Design review of a minibinder against a Shewanella DUF1285 protein

The binder covers a patch of the DUF1285 domain-containing protein from Shewanella where a helical stretch meets several strands and loops. Aromatic and aliphatic side chains share this surface with charges of both signs. All structures and binding outcomes here are computed, and none comes from an assay.

Target sequence: MSESSKTADCELAKLTKGAPLCSEDPLFNITTQGDWYYRGERLPNKFARLFSSILHCIDGQYYLITPAEKLRVMVADAALIIVGYEQKEHAFLLDSALETKHKVENVKAFELNDEGIFLELERGLKAKLGRACYYRFINQFIISEN

Starting binder, 63 residues: MDEALARLLASEDPAFGRFYRRLAREMREQGDDGPVTLLRFFEAYRAYLRENGLSADDADAAR

Co-folded model of the target and the binder:
Amino acid sequence: MSESSKTADCELAKLTKGAPLCSEDPLFNITTQGDWYYRGERLPNKFARLFSSILHCIDGQYYLITPAEKLRVMVADAALIIVGYEQKEHAFLLDSALETKHKVENVKAFELNDEGIFLELERGLKAKLGRACYYRFINQFIISEN
Amino acid sequence: MDEALARLLASEDPAFGRFYRRLAREMREQGDDGPVTLLRFFEAYRAYLRENGLSADDADAAR
Repeated sequence: MSESSKTADCELAKLTKGAPLCSEDPLFNITTQGDWYYRGERLPNKFARLFSSILHCIDGQYYLITPAEKLRVMVADAALIIVGYEQKEHAFLLDSALETKHKVENVKAFELNDEGIFLELERGLKAKLGRACYYRFINQFIISEN
Repeated sequence: MDEALARLLASEDPAFGRFYRRLAREMREQGDDGPVTLLRFFEAYRAYLRENGLSADDADAAR
């Protein structure tokens, strides 16, 4: 039984009561290109999109979570690859390679480091800008001063 | 018990929702009272696609 504040207890209880503790090796993995695999077989985007909708990162570890299950997912680099964005006022509307849509509140959500440009999205998911998006962002926000 | 998962699946693709309900019915007819878990659904759906020569993108409301 985990111990925490009443609000945190409610959230943890939903997660822990809905799924057994993970004791099995990961069945799924997400590659550095953002492709989903199940036991070495690439998943069609329809399944990958479905699974991404229930993917959670908890204490640095990724799981598919339903009321009845908690399945480990090995993530090589990031859970989602961002292939496009549009700025509306201060917010950014993001499109992933799986055709999912996401939002961050302002440019400060983008974290730049030696490995690329990353964001934290809902459910603790780590996202990475794809190559074209990366260069567009650099051009627009880091280099350009016209 | 199974309505939350059924709704999740149907929201992604109506064909997923239809297959889930078919699977649940077949399990009951065989006396299997276990839950239709996501992993069980996924494996059954993959088997269904292979058996019928379909891809995930081909199994739509046309059926």

At the start, the binder's first two helices and their connecting loop meet target K46, F47, R49, L50 and I54. Helix 3 lies across target F28, Y38, F47, F51 and E69, and helix 4 reaches target P44. Each design modifies the incumbent, the best binder so far.

1. E12A shortens a helix 1 glutamate that lies against target L50 and forms a salt bridge with target R49. The substitution yields predicted binding on a par with the starting binder, which stays the incumbent. Alanine only grazes target L50, suggesting that the bridge adds little, as is common for ion pairs exposed to water.

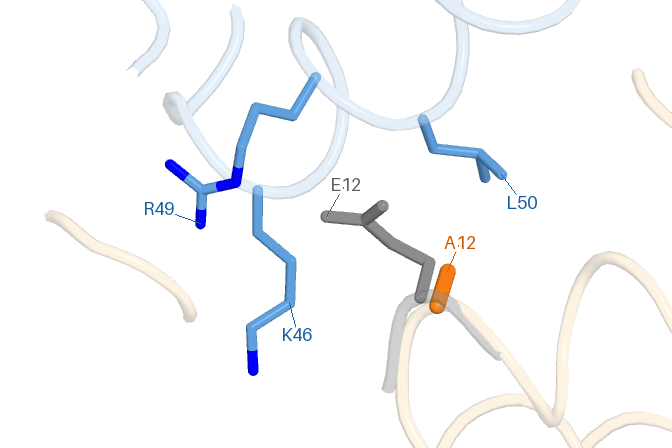
E12A, with the old side chain in gray, the new one in orange, and target K46, R49 and L50 in blue. Here and below, any dashes link polar atoms that lie close in one sampled model; the description keeps to bonds found in a majority of the models.

2. F41Y, F42M and E51R alter helix 3, where F42 contacts target F28, Y38, L43, F47 and F51, while F41 and E51 have no stable partner. Incorporating them is predicted to boost affinity, and all three carry forward. Y41 reaches target F47, M42 keeps target Y38, F47 and F51, and R51 stays unengaged. Binder E43 also gains a salt bridge to target R39. Flexible methionine may let the helix settle better, but no single substitution can be credited.

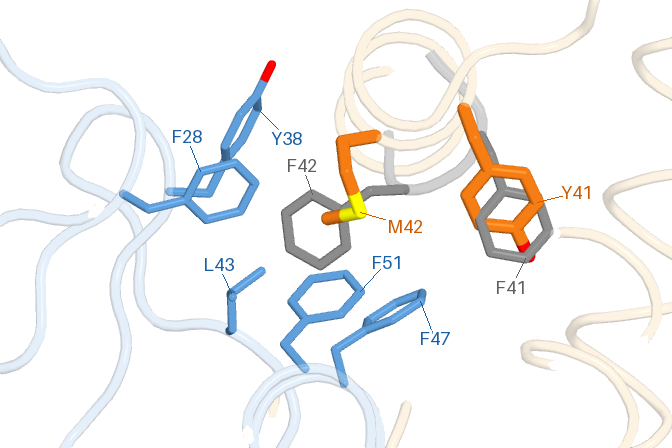
F42M and F41Y beside target F28, Y38, L43, F47 and F51.

3. E12A is applied to the new incumbent, whose glutamate touches target K46 and L50 and pairs with target R49. I'd call it neutral for predicted binding, and it is not kept. Alanine retains contact with target L50, although binder L9 loses its own. Again the bridge appears dispensable.

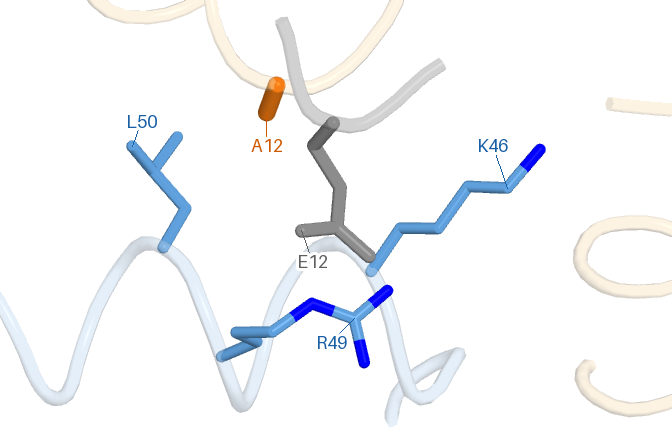
E12A near target K46, R49 and L50.

4. S11W, M42T and R50Y replace a serine without steady contacts, the methionine against target Y38, F47 and F51, and an arginine paired with target E41. Compared with the incumbent, this variant's modelled binding is judged far worse. The binder shifts, and T42 touches target F28 and Y38 but neither F47 nor F51. W11 and Y50 find no lasting partners. Short, branched threonine probably fills the aromatic patch poorly, though the lost salt bridge may also matter.

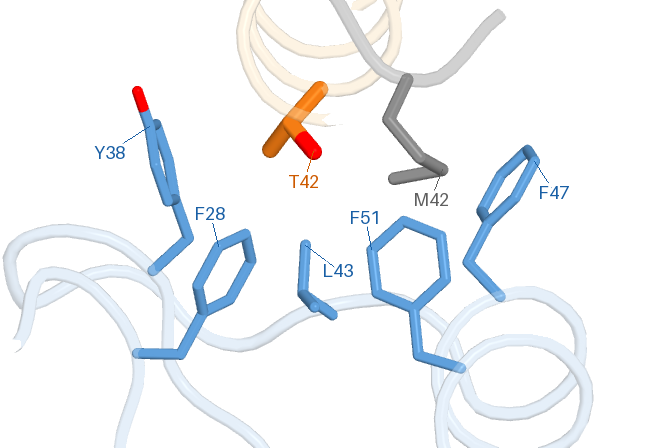
M42T among target F28, Y38, L43, F47 and F51.

5. E12L, L39G and E43R come together. E12 pairs with target R49, while L39 contacts target L27, Y38 and L71 and makes a backbone hydrogen bond to target E69. E43 hydrogen-bonds to target Y38 and pairs with target R39. The set yields a much looser predicted binder, with no reliable placement on the target. Glycine may weaken helix 3 and arginine may repel target R39, but these effects cannot be separated.

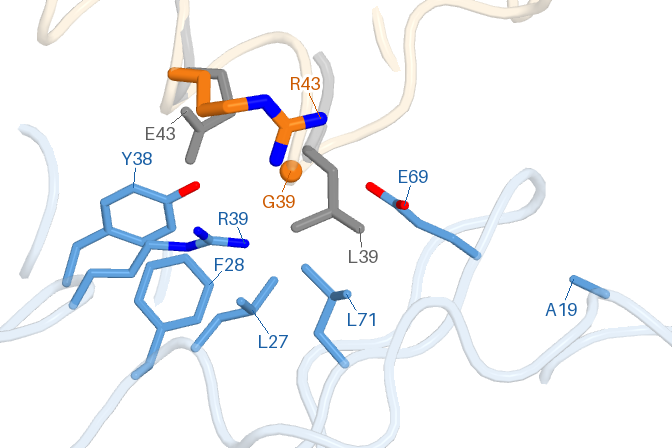
L39G and E43R with target L27, Y38, R39, E69 and L71.

6. R50D, A56S and D60L span helices 3 and 4. R50 pairs with target E41, A56 rests on target R42 and P44, and D60 hydrogen-bonds to the backbone of target N45 and K46. Incorporating the three is expected to reduce affinity. D50 has no steady partner, S56 merely brushes target P44, and L60 touches that proline without the hydrogen bonds. Binder D57 also loses its bridge to target R42. The combined loss of polar contacts is a plausible cause.

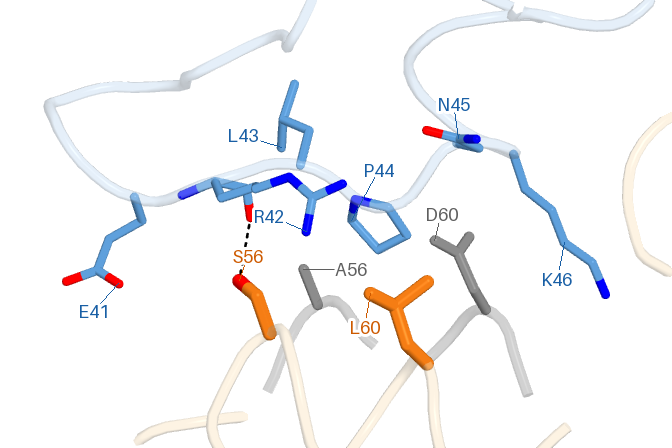
D60L and A56S along target residues E41 to K46.

7. L9A trims a helix 1 leucine that sits against target L50. I'd call this a loss for predicted binding. Alanine scarcely reaches that residue, and binder L8 and E12 shed contacts too. Binder L5 picks up target L50 and I54, apparently without making up for the missing hydrophobic bulk.

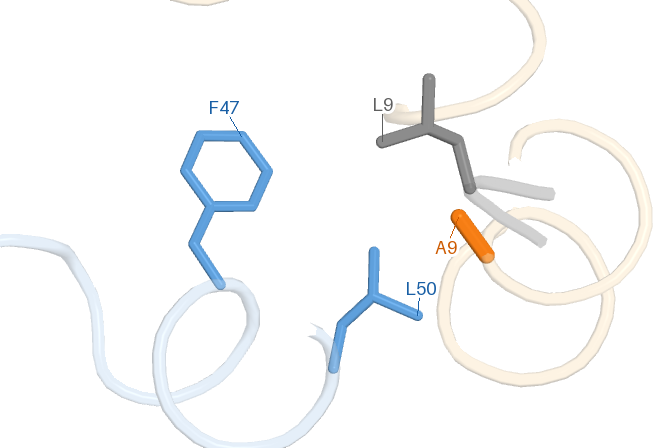
L9A beside target F47 and L50.

8. D13E, T37I and R46A change an aspartate paired with target K46, a loop threonine against target E69, and an arginine that lies on target Y38 and R39 and bridges to target E41. The variant's computed binding is judged far worse than the incumbent's, and no dependable pose emerges. Alanine cannot supply the arginine's packing or charge, which may explain the drop, though either loop substitution could contribute.

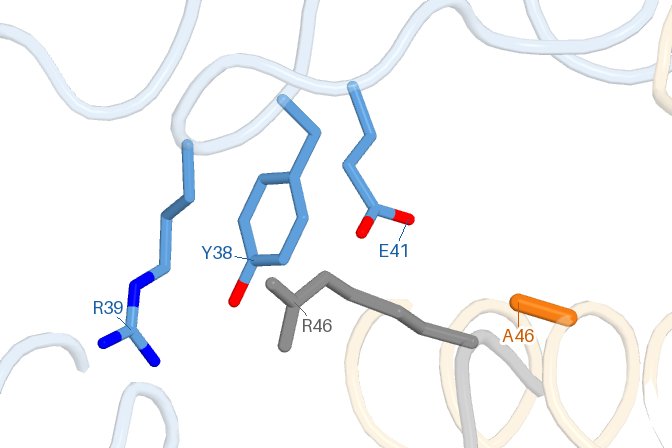
R46A with target Y38, R39 and E41.

9. F16Y adds a hydroxyl to the helix 2 ring that meets target K46 and F47. It yields a looser binder in the prediction. Tyrosine keeps both contacts, while binder D60 trades its bond to the backbone of target K46 for interactions with target R42 and N45. These contacts do not readily explain the decline.

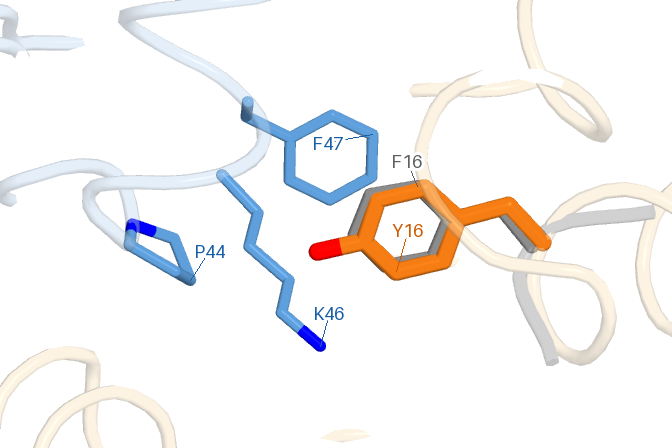
F16Y near target P44, K46 and F47.

10. Y45R replaces a helix 3 tyrosine resting on target F47. Incorporating it is predicted to reduce affinity sharply. Arginine still reaches that ring, but the binder moves, and L8, E12 and F16 each lose a target contact. The aromatic side chain probably helps set the binder's orientation in a way a flexible, charged one cannot.

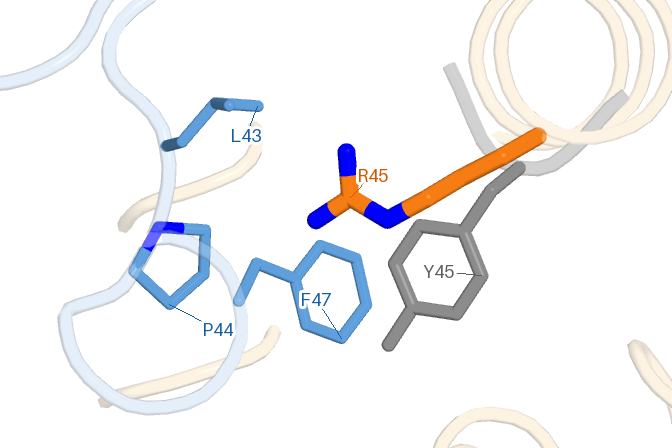
Y45R beside target L43, P44 and F47.

11. F16R puts a charge in place of the ring contacting target K46 and F47. I'd call it a heavy loss for modelled binding. The binder repositions, with R16 against target I54 and binder L8 and L9 off target L50. Arginine likely suits neither the positive charge of target K46 nor the nonpolar surface beside it.

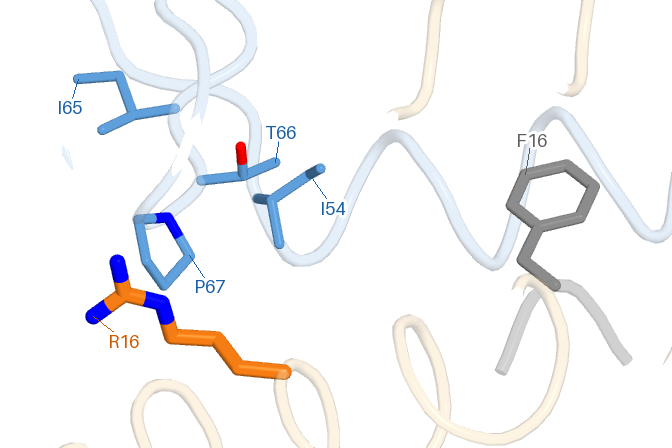
F16R, with the old binder overlaid on the new pose, near target I54, I65, T66 and P67.

12. L49A shortens a helix 3 leucine that makes no steady target contact. Against the incumbent, the variant's predicted binding is judged better, so it takes over. Alanine makes no steady contact either, but binder M42 gains target F28. Binder D60 gains bonds to target R42 and N45 while losing one to target K46. The benefit is probably indirect, perhaps through repacking within the binder. The same D60 exchange occurs in design 9, so it is not a sufficient explanation.

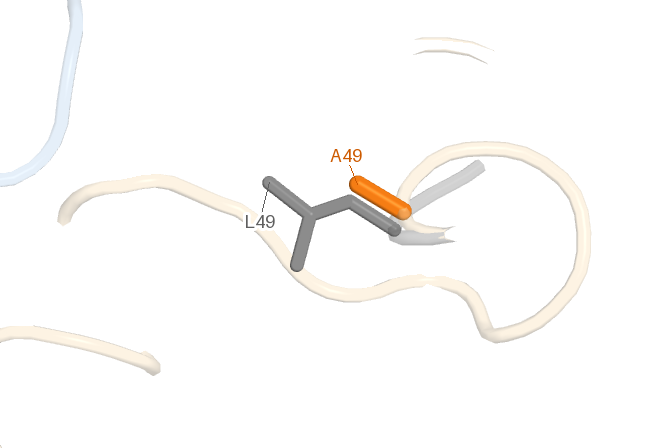
L49A, with no target residue close enough to be drawn.

13. F16P places proline in helix 2, where phenylalanine lies against target K46 and F47. The result is a looser predicted binder. Proline touches target F47 and L50 but not K46, and binder L9 and E12 lose contacts. Its smaller surface and constrained backbone may both disturb the fit.

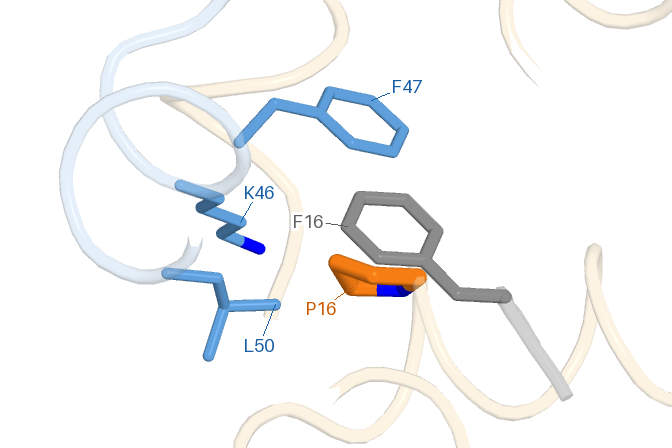
F16P with target K46, F47 and L50.

14. S11R changes a helix 1 serine with no stable target partner. Incorporating it is expected to leave affinity about the same, and the incumbent stands. Arginine also stays unengaged, which probably explains the tolerance despite some contact changes elsewhere.

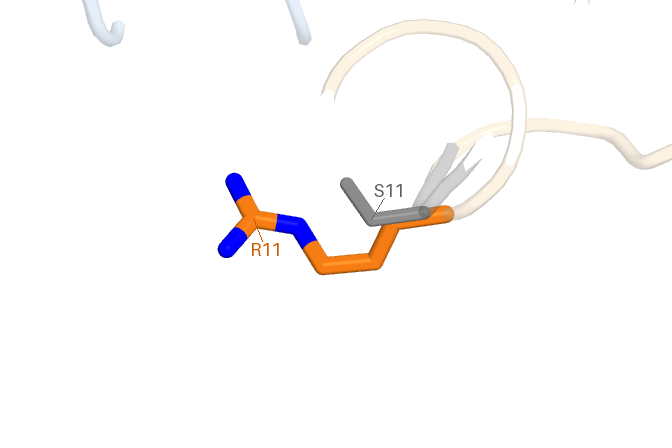
S11R, with no target residue within drawing distance.

15. Y45R, now combined with the incumbent's L49A, again replaces the tyrosine on target F47. I'd call it a large loss for predicted binding. Arginine keeps that contact, but the pose shifts and binder L8, L9 and E12 each lose one. The repeat supports a positioning role for the ring.

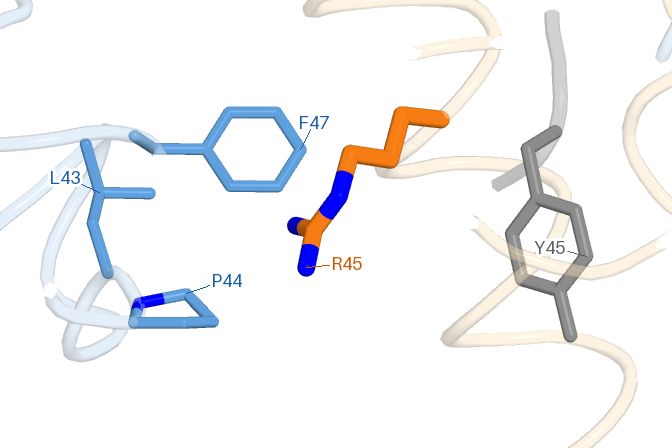
Y45R, with the old binder overlaid on the new pose, beside target L43, P44 and F47.

16. L8R, E12D and D13E alter a leucine on target L50 and I54 and two acids paired with target R49 and K46, respectively. Computed binding is judged far worse than the incumbent's. In a shifted pose, R8 and D12 lack steady contacts, and E13 meets target S53 and R123. Charging a hydrophobic contact is a likely cause. D13E also appears in design 8 but is never tested alone.

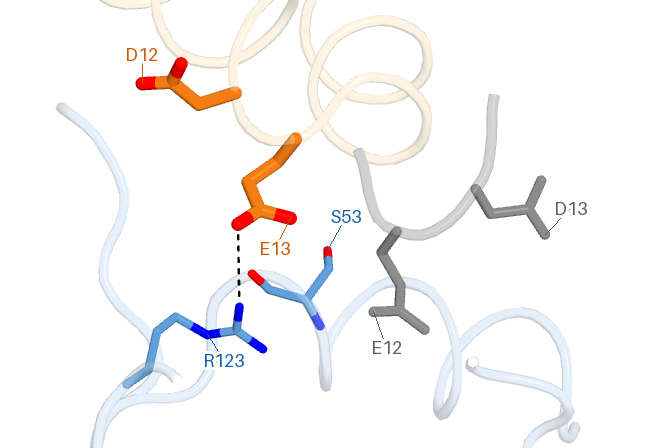
D13E and E12D, with the old binder overlaid on the new pose, near target S53 and R123.

The best overall is design 12, which carries F41Y, F42M, L49A and E51R. It has a confidently modelled interface and is predicted to bind far better than the starting binder.

Final binder: MDEALARLLASEDPAFGRFYRRLAREMREQGDDGPVTLLRYMEAYRAYARRNGLSADDADAAR

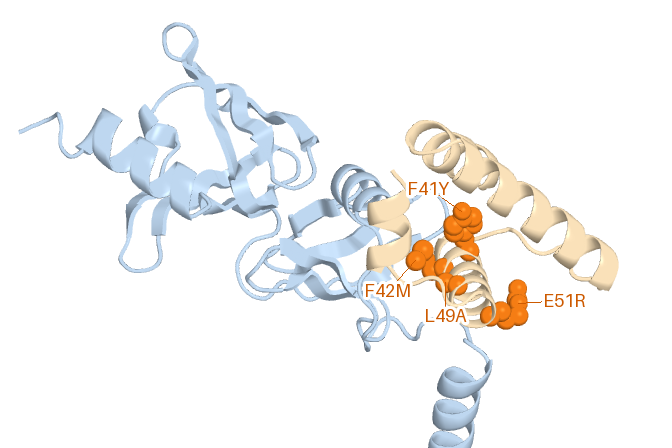
The final complex, with the target in pale blue, the binder in pale orange and the substituted side chains as orange spheres.

The predictions favor a binder that covers this target's hydrophobic residues closely. That means leucines at binder positions 8 and 9 over target L50, and phenylalanine at 16 and tyrosine at 45 against target F47. Single substitutions support the choices at 9, 16 and 45. Binder M42 among the target's aromatics and Y41 beside it are favored as part of a group, while alanine at 49 helps without direct contact.

Around that core, the favored binder pairs D13 with target K46, E43 with target R39, R46 and R50 with target E41, and D57 and D60 with target R42. Binder L38 and L39 make backbone hydrogen bonds to target E69. None of these polar contacts is tested in isolation, so their individual worth is uncertain. Binder position 11 tolerates arginine, and 12 tolerates alanine. The predictions argue against arginine at binder positions 16 or 45, tyrosine or proline at 16, alanine at 9, and removing several polar contacts at once.